Designing an antibody Fv against an HPt domain-containing protein

The target was an HPt domain-containing protein from Parvularculaceae: MALIDVHHLNQYVAGDRALRDEILAIYEQQVETWAEVLNPMANDTAWRDAAHALKGASRGVGAWEIGQICEEAEGMIGPEASLDDRADALNRLRDVVRATINEVRRLRQS

The starting Fv (heavy chain H: and light chain L:, each numbered sequentially): VH: EVQLVESGGGLVQPGGSLRLSCAASGFPVSVLDMSWVRQAPGKGLEWVSVILNDGSTSYADSVKGRFTISRHNSKNTLYLQMNSLRAEDTAVYYCARDIFGNFVWGQGTTVTVSS VL: DIVMTQSPSFLSASVGDRVTITCRASQGIYFMVAWYQQKPGKAPKLLIYAAKNLKSGVPSRFSGSGSGTEFTLTISSLQPEDFATYYCQQTFDTSRLTFGQGTKLEIK

Folding the sequences together gives this model.
């Protein structure tokens, strides 16, 4: 599975390389910051808001795997939500986020 | 380079209409959120309207029903149709491009509503 | 709508001073604040986005901090070109963006 769907992203920016690079630079900051808000001990609202925001941003740039993990995390609220499920989702997310940021940096240099 | 150039401002009587244009270069207007923001003489910034990249629109309560935001993608131009103008609509009108809260602004065009 | 309240509305300071401008949101908006500088007759210029990220080309004497409902813009050592009006903007609700009322920074 590609870390970023380059075909989707290029279609989204109508082939504009400078716009692509600007969007990716800002996305890198967004993903890092929202990932810091995701905390297994956070209240349901903060957890859901961060997962939702990161899901939307990630799907916008074609980071589908981050989007999918965030969709799963977004539902981890309420009395049946477990700390273990949130911790597992966050561990998976951190790994994919790190790899995705490295790919963003490579794309901006190419 | 990104540039936004507003035009279409002028002097108009209360109850009149104007259409503002914002010609964009360096990016396609169709792919990003675009906003109009105004500033009355000696006053602060007031958000007016947004058109999101998916085409949905939103308006400040003070202009809702009187103003319409739109864009023409092949002309790469954003528009603000202003109807039933009032004295309190007197302002410099800016268009802006938005990437995750990272605004780039035009130079502004002045609208004066006066009898 | 999310109301953004800036303080002070007016600030008089000397070159070399450290100044701080505060913005409070009427609800939690996490880190979704931008800061702008505006000089008379000019369009606003973005300084900081997402509460603390400096826009490219903006001098490092500008910094932003805060989260939740309280945010600050700091200029560590005022320069002559920094006398301007400063605005905060919430960027959390992208369909109804709102600005603070502004802080005019004048030379003493």

Nothing was measured in a lab: every structure and every effect described here was predicted by computation.

1. The first mutant combined H:F100Y, L:N53W and L:K55Q. H:Phe100 had rested on target Ile26, Gln30 and Ala57, L:Asn53 had touched target Gln29, and L:Lys55 had grazed target Glu22. The interface was predicted to be more stable, and this became the working design. H:Tyr100 kept the old contacts, added target Tyr27 and hydrogen-bonded to Gln30 and the Ala57 backbone. L:Trp53 reached target Gln29, Glu32 and Thr33, while L:Gln55 had no lasting partner. The larger aromatics may have covered more of the helical surface, though no one replacement could be credited.

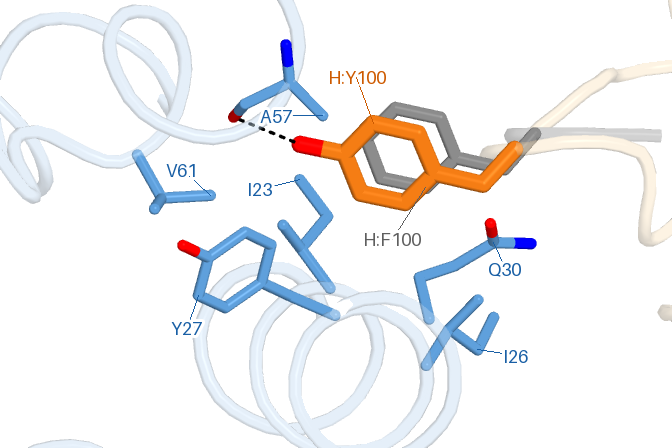
H:F100Y near target Tyr27, Gln30 and Ala57, with the old side chain gray, the new one orange and target residues blue. In every panel, a dashed line is a polar contact in that particular model; some don't hold up in repeat predictions, and the text doesn't count them.

2. Next came H:V31W, H:D33N and H:Y100W. H:Val31 had touched only target Tyr12, H:Asp33 had no regular contact, and H:Tyr100 had lain among target Ile26, Tyr27, Gln30 and Ala57. With these replacements the target was expected to be held more tightly, and all three were carried forward. H:Trp31 spread over target Leu9, Tyr12, Ile23 and Gly60, hydrogen-bonding to the Gly60 backbone. H:Trp100 newly reached target Ile23, Gly60 and Val61, and H:Asn33 stayed unengaged. The broad indole rings probably suited this largely nonpolar patch, where a glycine leaves the backbone accessible.

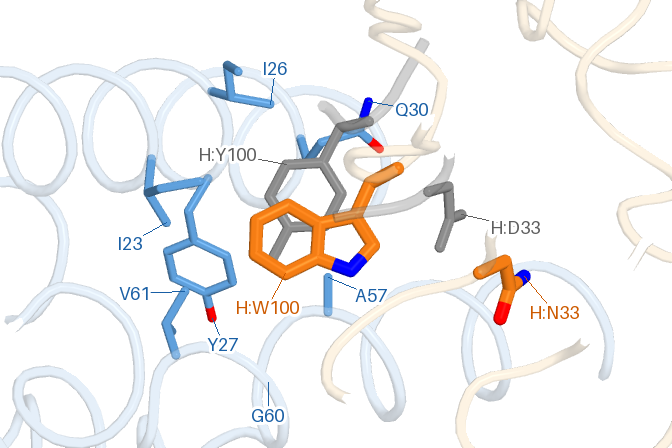
H:Y100W and H:D33N, shown with target Ile23, Tyr27, Gly60 and Val61.

3. H:W31V and H:W100F put the starting residues in place of the two tryptophans, which had shared target Ile23 and Gly60. The predicted consequence was weakened binding, so the working design stood. H:Val31 reached only target Tyr12, and H:Phe100 kept most of its site but missed target Ile23 and Gly60. This supported the value of the tryptophans as a pair, without separating their contributions.

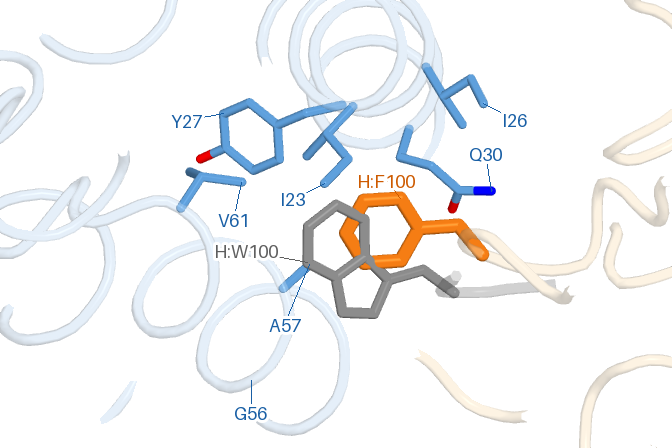
H:W100F among target Ile23, Ile26, Tyr27 and Val61.

4. H:I99P, H:W100G and L:Y30N were tried together. H:Ile99 had leaned on target Ile23 and Ile26, H:Trp100 had filled the neighboring site, and L:Tyr30 had met target Trp34, Val37, Ala46 and Asp49. The modelled interface was far less stable, and the mutant was dropped. It could not be placed reliably, so its contacts were unknown. Removing two aromatics and altering the flexibility of CDR-H3 were both plausible causes.

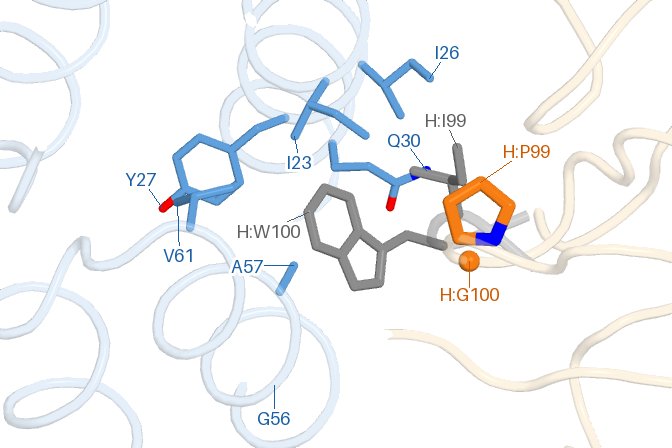
H:W100G and H:I99P laid onto the working design's pose, near target Ile23, Ile26 and Tyr27.

5. This mutant carried H:P28F, H:W31F and L:F31L. H:Pro28 and H:Trp31 had both touched target Tyr12, and L:Phe31 had covered target Thr33, Trp34 and Val37. The target was predicted to be held much more weakly, and nothing was kept. H:Phe28 met target Ala14 instead, H:Phe31 retained only target Tyr12, and L:Leu31 made just glancing contacts. Phenylalanine has no ring NH to donate to the target Gly60 backbone, which may explain part of the loss.

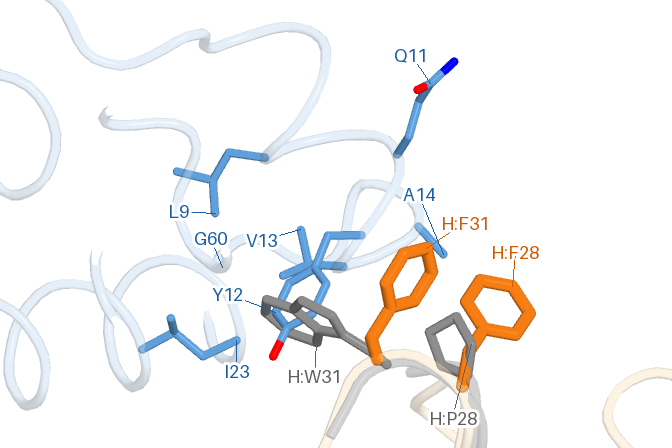
H:W31F and H:P28F beside target Tyr12, Ala14 and Gly60.

6. H:R97K, L:Y49R and L:F92Y followed. H:Arg97 had no persistent contact in the working design, L:Tyr49 had lain against target Ile26 and Gln29, and L:Phe92 had touched target Asp49. The computed result was greatly weakened binding, and the set was rejected. H:Lys97 grazed target Leu19, L:Arg49 still touched target Ile26 and hydrogen-bonded to Gln29, and L:Tyr92 hydrogen-bonded to target Asp49. These modest differences did not explain so large a loss.

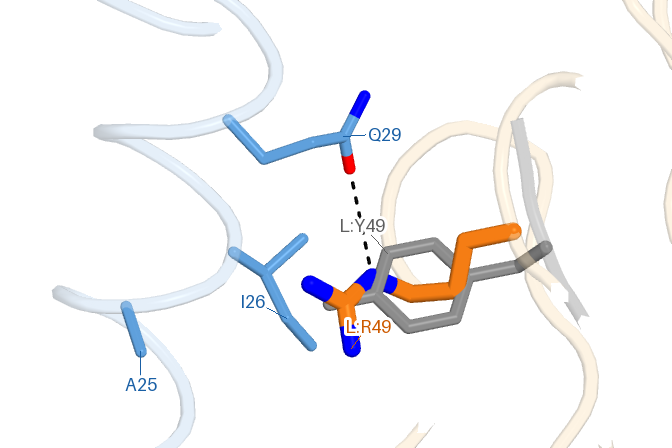
L:Y49R beside target Ala25, Ile26 and Gln29.

7. H:W31V and H:W100F returned, now with H:D54Y. The tryptophans had covered the patch around target Ile23 and Gly60, whereas H:Asp54 had no steady partner. The interface was predicted to be less stable, leaving the working design unchanged. H:Val31 and H:Phe100 made the same contacts as in mutant 3, and H:Tyr54 found no partner either. The tyrosine apparently did little to offset the missing indoles.

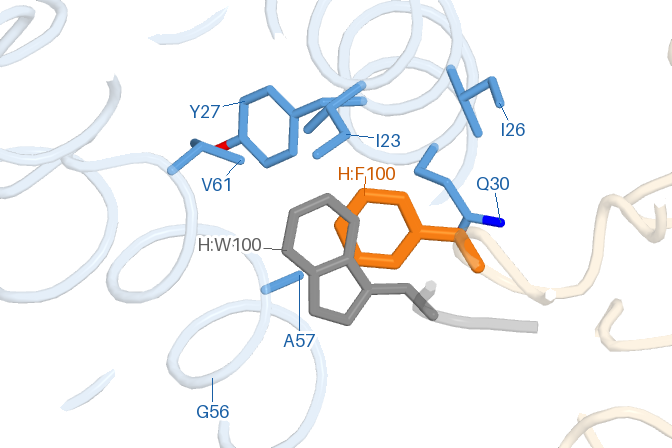
H:W100F with target Ile23, Gln30, Ala57 and Val61.

8. The light chain received L:Y30R, L:Y49W and L:F92L. L:Tyr30 and L:Phe92 had both touched target Asp49, and L:Tyr49 had hydrogen-bonded to target Gln29. The expected hold on the target was far weaker, so these replacements were discarded. No dependable arrangement of the complex emerged. Changing three aromatic contacts at once may have disrupted the light chain's fit, but the blame could not be divided.

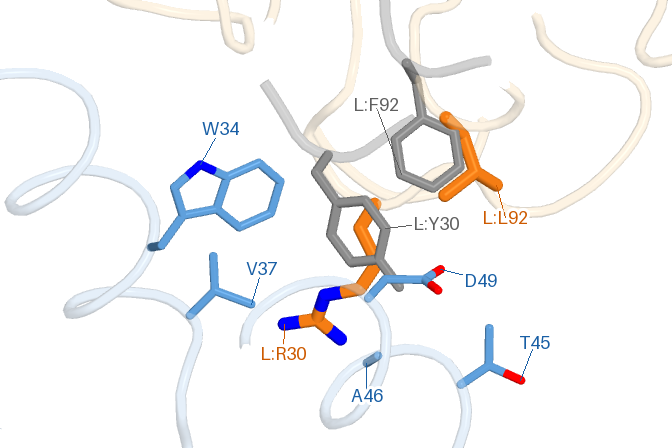
L:Y30R and L:F92L near target Trp34, Val37 and Asp49.

9. The next replacements were H:W31F, L:Y30L and L:W53T. H:Trp31 had bridged target Tyr12 and Gly60, L:Tyr30 had stretched from target Trp34 to Asp49, and L:Trp53 had rested on target Gln29. The modelled consequence was weakened binding, and none was retained. The Fv shifted: H:Phe31 made only a backbone hydrogen bond to target Tyr12, L:Leu30 touched target Asp49 and Ala50, and L:Thr53 scarcely reached target Gln29. Three smaller side chains probably buried less surface.

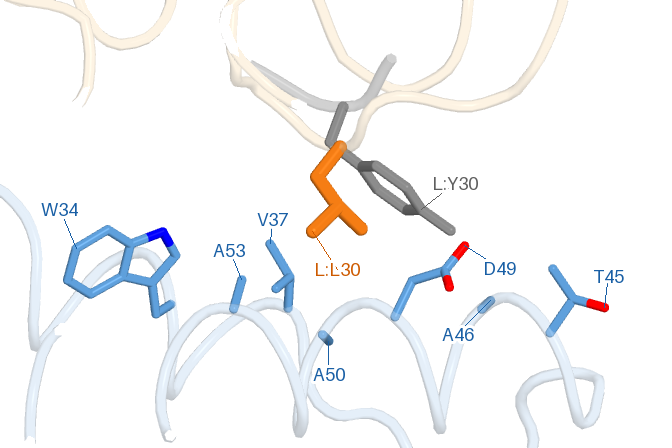
L:Y30L among target Trp34, Val37, Asp49 and Ala50.

10. H:W31R came with L:Y30T and L:F31I. H:Trp31 had covered target Leu9, Tyr12, Ile23 and Gly60, while both light-chain rings had touched target Trp34 and Val37. The computed interface was much less stable, and the working design stayed. In a displaced complex, H:Arg31 turned to target Ala14 and the Gln11 backbone, and neither L:Thr30 nor L:Ile31 reached target Val37. A charged side chain was probably a poor match for the tryptophan's nonpolar site, although its effect was not isolated.

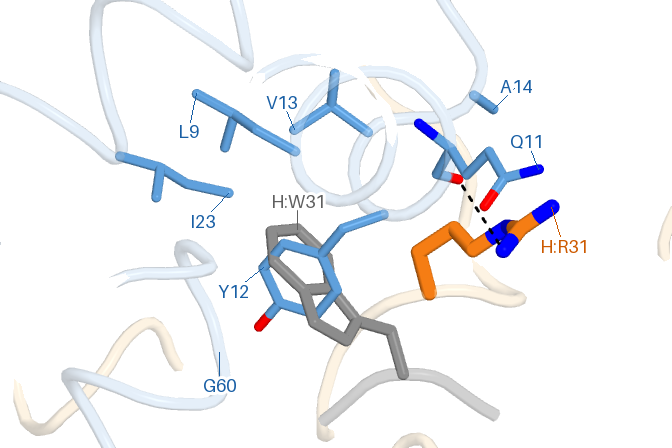
H:W31R near target Gln11, Tyr12, Ala14 and Gly60.

11. L:F31V was paired with L:Q55K. L:Phe31 had lain on target Thr33, Trp34 and Val37, and L:Gln55 had only brushed target Glu22. The target was predicted to be held more tightly, and the pair entered the working design. The restored L:Lys55 formed a salt bridge with target Glu22. L:Val31 hardly touched target Thr33, but neighboring L:Tyr30 gained contacts with target Thr33 and Glu36. The charge pairing, the repacking of CDR-L1 or both could have been responsible.

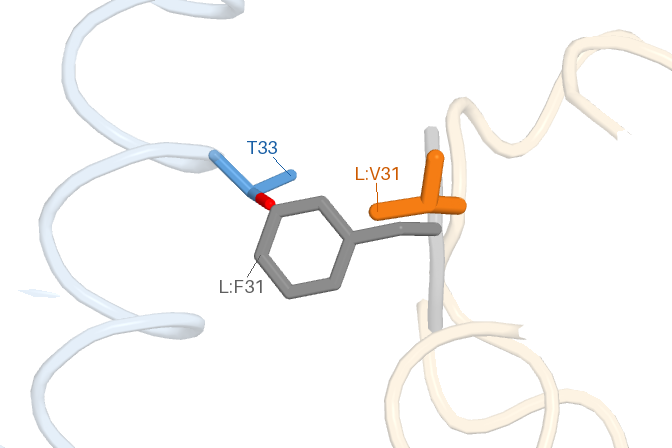
L:F31V beside target Thr33, with the earlier binder laid onto the new pose.

12. This mutant combined H:P28F, H:W31V and L:F92S. H:Pro28 had touched target Tyr12, H:Trp31 had covered target Leu9, Tyr12, Val13 and Ile23, and L:Phe92 had by now settled on target Trp34. The predicted effect was sharply weakened binding, and the mutant was set aside. The Fv moved, with H:Phe28 on target Ala14, H:Val31 on target Tyr12 alone and L:Ser92 without a lasting contact. Losing aromatic packing on both chains was a likely cause.

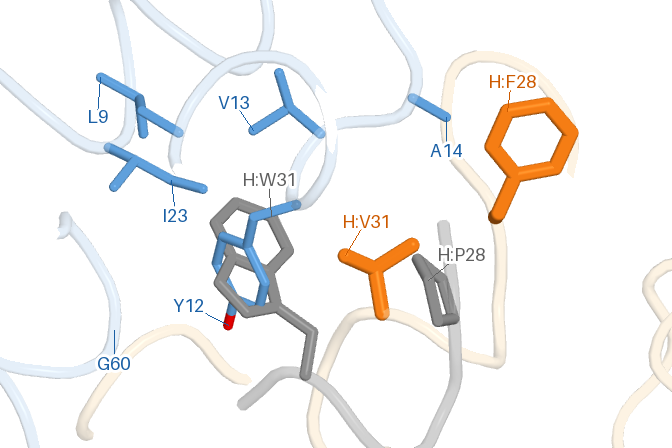
H:W31V and H:P28F with target Leu9, Tyr12, Ala14 and Ile23.

13. H:G26E, H:L32I and L:V31P altered three lightly engaged positions. H:Gly26 had skimmed target Tyr12 and Leu19, H:Leu32 target Ile23 and Gly60, and L:Val31 target Thr33. The interface was predicted to be far less stable, so none was adopted. The complex was too uncertain for contacts to be read. Removing a glycine and introducing a proline both restrict the backbone, so the loops may have lost their preferred shapes.

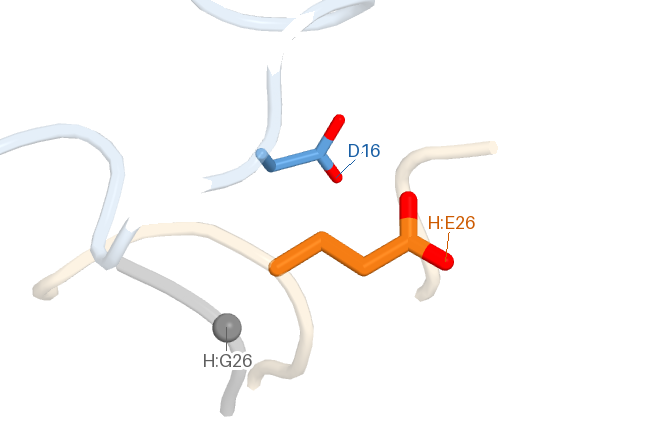
H:G26E shown with target Asp16.

14. L:A50K changed a single residue, whose methyl group had sat against target Gln29. With lysine there, the target was expected to be held much more weakly, and alanine was kept. L:Lys50 touched and hydrogen-bonded to target Gln30, but L:Tyr30 left target Thr33 and Glu36, and H:Trp31 lost its bond to the target Gly60 backbone. The long, charged side chain probably fitted poorly, disturbing distant contacts that one new hydrogen bond could not repay.

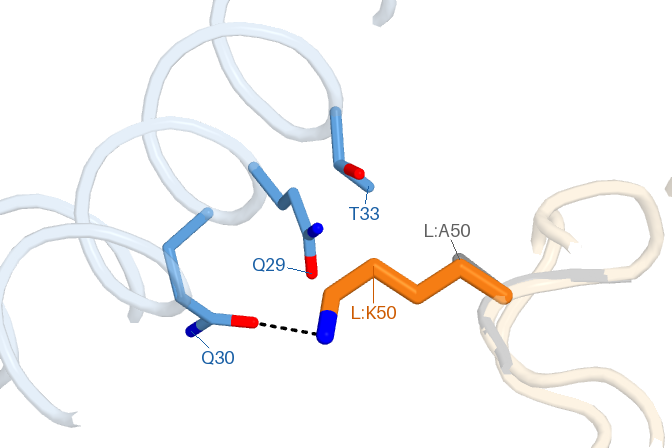
L:A50K near target Gln29, Gln30 and Thr33, with the earlier binder laid onto the new pose.

15. H:L32F, L:K55R and L:F92Y were made together. H:Leu32 had grazed target Ile23 and Gly60, L:Lys55 had paired with target Glu22, and L:Phe92 had rested on target Trp34. The computed consequence was greatly weakened binding, and the working design was retained. No trustworthy placement was found to explain it. Each replacement kept similar chemistry but added bulk, so crowding was one possibility.

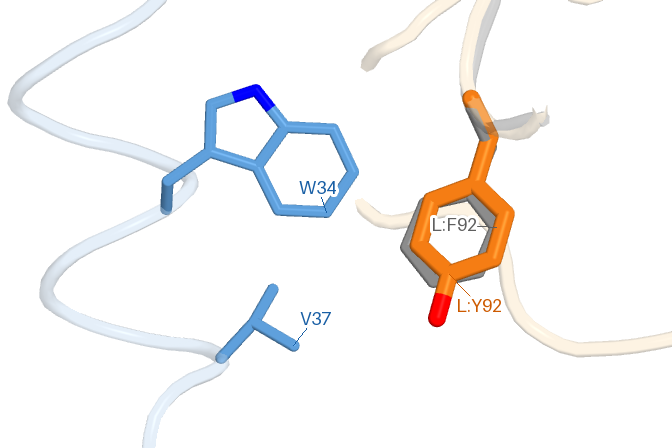
L:F92Y laid onto the working design's pose, beside target Trp34 and Val37.

16. Another mutant carried H:N102I, L:Y30W and L:K55N. H:Asn102 had brushed target Ile26, L:Tyr30 had covered target Thr33, Glu36 and Val37, and L:Lys55 had formed the salt bridge to target Glu22. The modelled interface was much less stable, and the set was dropped. The new contacts could not be assigned with confidence. Neutral asparagine cannot form a salt bridge, but glutamine had been tolerated there, so the other replacements may also have mattered.

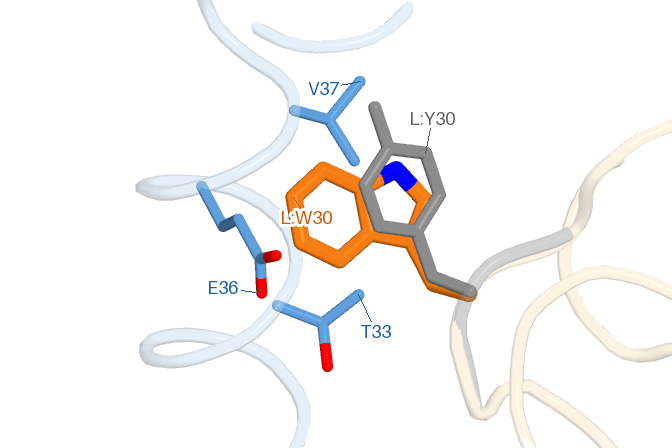
L:Y30W laid onto the working design's pose, near target Thr33, Glu36 and Val37.

17. H:F27V was tried alone, at a position where phenylalanine had only just reached target Tyr12. The predicted hold on the target was tighter, and the mutant became the working design. H:Val27 made only faint contact with target Tyr12 and Leu19, which did not account for the gain. The smaller residue may have let CDR-H1 settle more favorably.

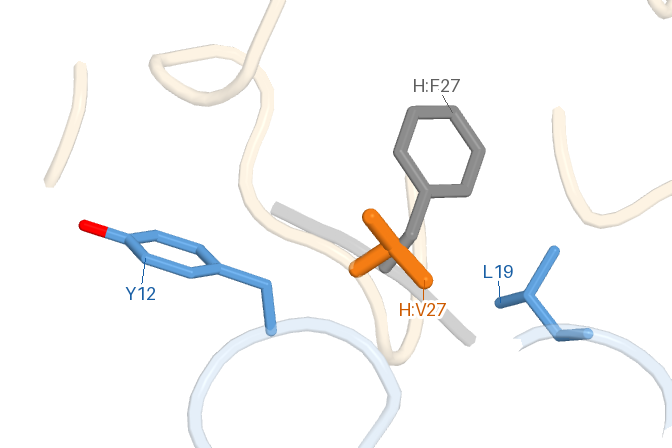
H:F27V beside target Tyr12 and Leu19.

18. H:L32H was combined with L:K55Y. H:Leu32 had lain against target Gly60, and L:Lys55 had kept its salt bridge to target Glu22. The predicted consequence was greatly weakened binding, and neither was kept. H:His32 hydrogen-bonded to the target Tyr12 backbone and L:Tyr55 to target Glu22, but the Fv shifted and H:Trp31 lost target Leu9 and Val13. The new hydrogen bonds probably could not make up for the lost packing and charge pair.

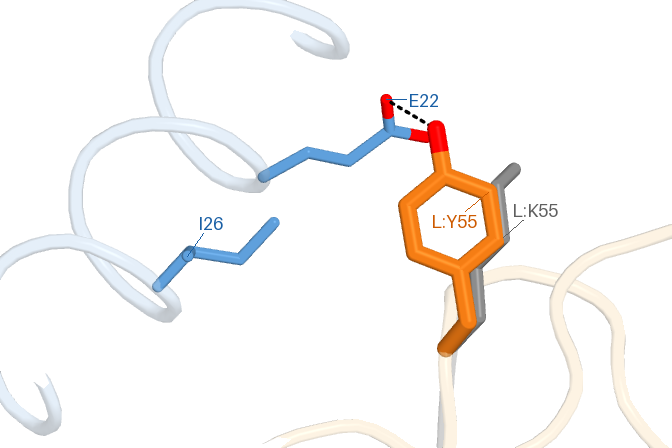
L:K55Y beside target Glu22 and Ile26.

The best design overall was mutant 17, predicted to bind far better than the start, with a confidently modelled interface. It carried H:F27V, H:V31W, H:D33N, H:F100W, L:F31V and L:N53W, while L:Lys55 had been replaced and then restored.

Its sequence was: VH: EVQLVESGGGLVQPGGSLRLSCAASGVPVSWLNMSWVRQAPGKGLEWVSVILNDGSTSYADSVKGRFTISRHNSKNTLYLQMNSLRAEDTAVYYCARDIWGNFVWGQGTTVTVSS VL: DIVMTQSPSFLSASVGDRVTITCRASQGIYVMVAWYQQKPGKAPKLLIYAAKWLKSGVPSRFSGSGSGTEFTLTISSLQPEDFATYYCQQTFDTSRLTFGQGTKLEIK

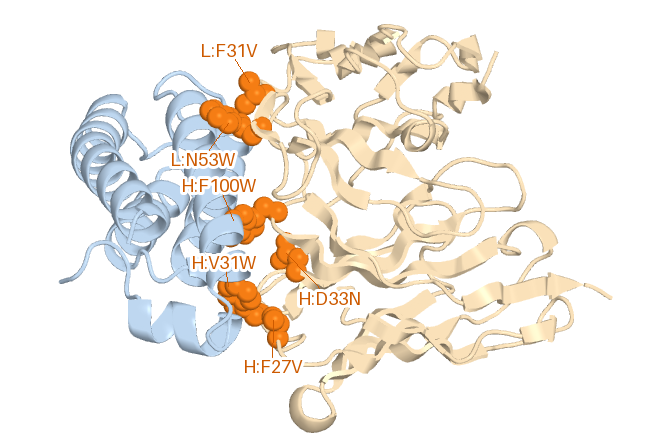
The whole final complex, with the target pale blue, the binder pale orange and side chains that differ from the start as orange spheres.

Against this target, the predictions favored two large heavy-chain aromatics. H:Trp31 covered target Leu9, Tyr12, Val13 and Ile23 and hydrogen-bonded to the Gly60 backbone, while H:Trp100 lay on target Ile26, Tyr27, Gln30, Ala57 and Val61. Nonpolar H:Pro28, H:Leu32 and H:Ile99 completed that patch, and H:Val27 was preferred to phenylalanine at its edge.

On the light chain, they favored aromatic rings along the target helix from Ala25 to Val37, supplied by L:Tyr30, L:Tyr49, L:Trp53 and L:Phe92, with L:Met32 adding nonpolar contact. Small L:Ala50 fitted against target Gln29, and positively charged L:Lys55 complemented target Glu22.

The predictions argued against shrinking the heavy-chain tryptophans and against lysine in place of L:Ala50. Every mutant that altered H:Leu32, L:Tyr30, L:Tyr49 or L:Phe92 also fared worse, although those replacements always came with others. New hydrogen bonds were no sign of a better design when they came at the cost of the established packing.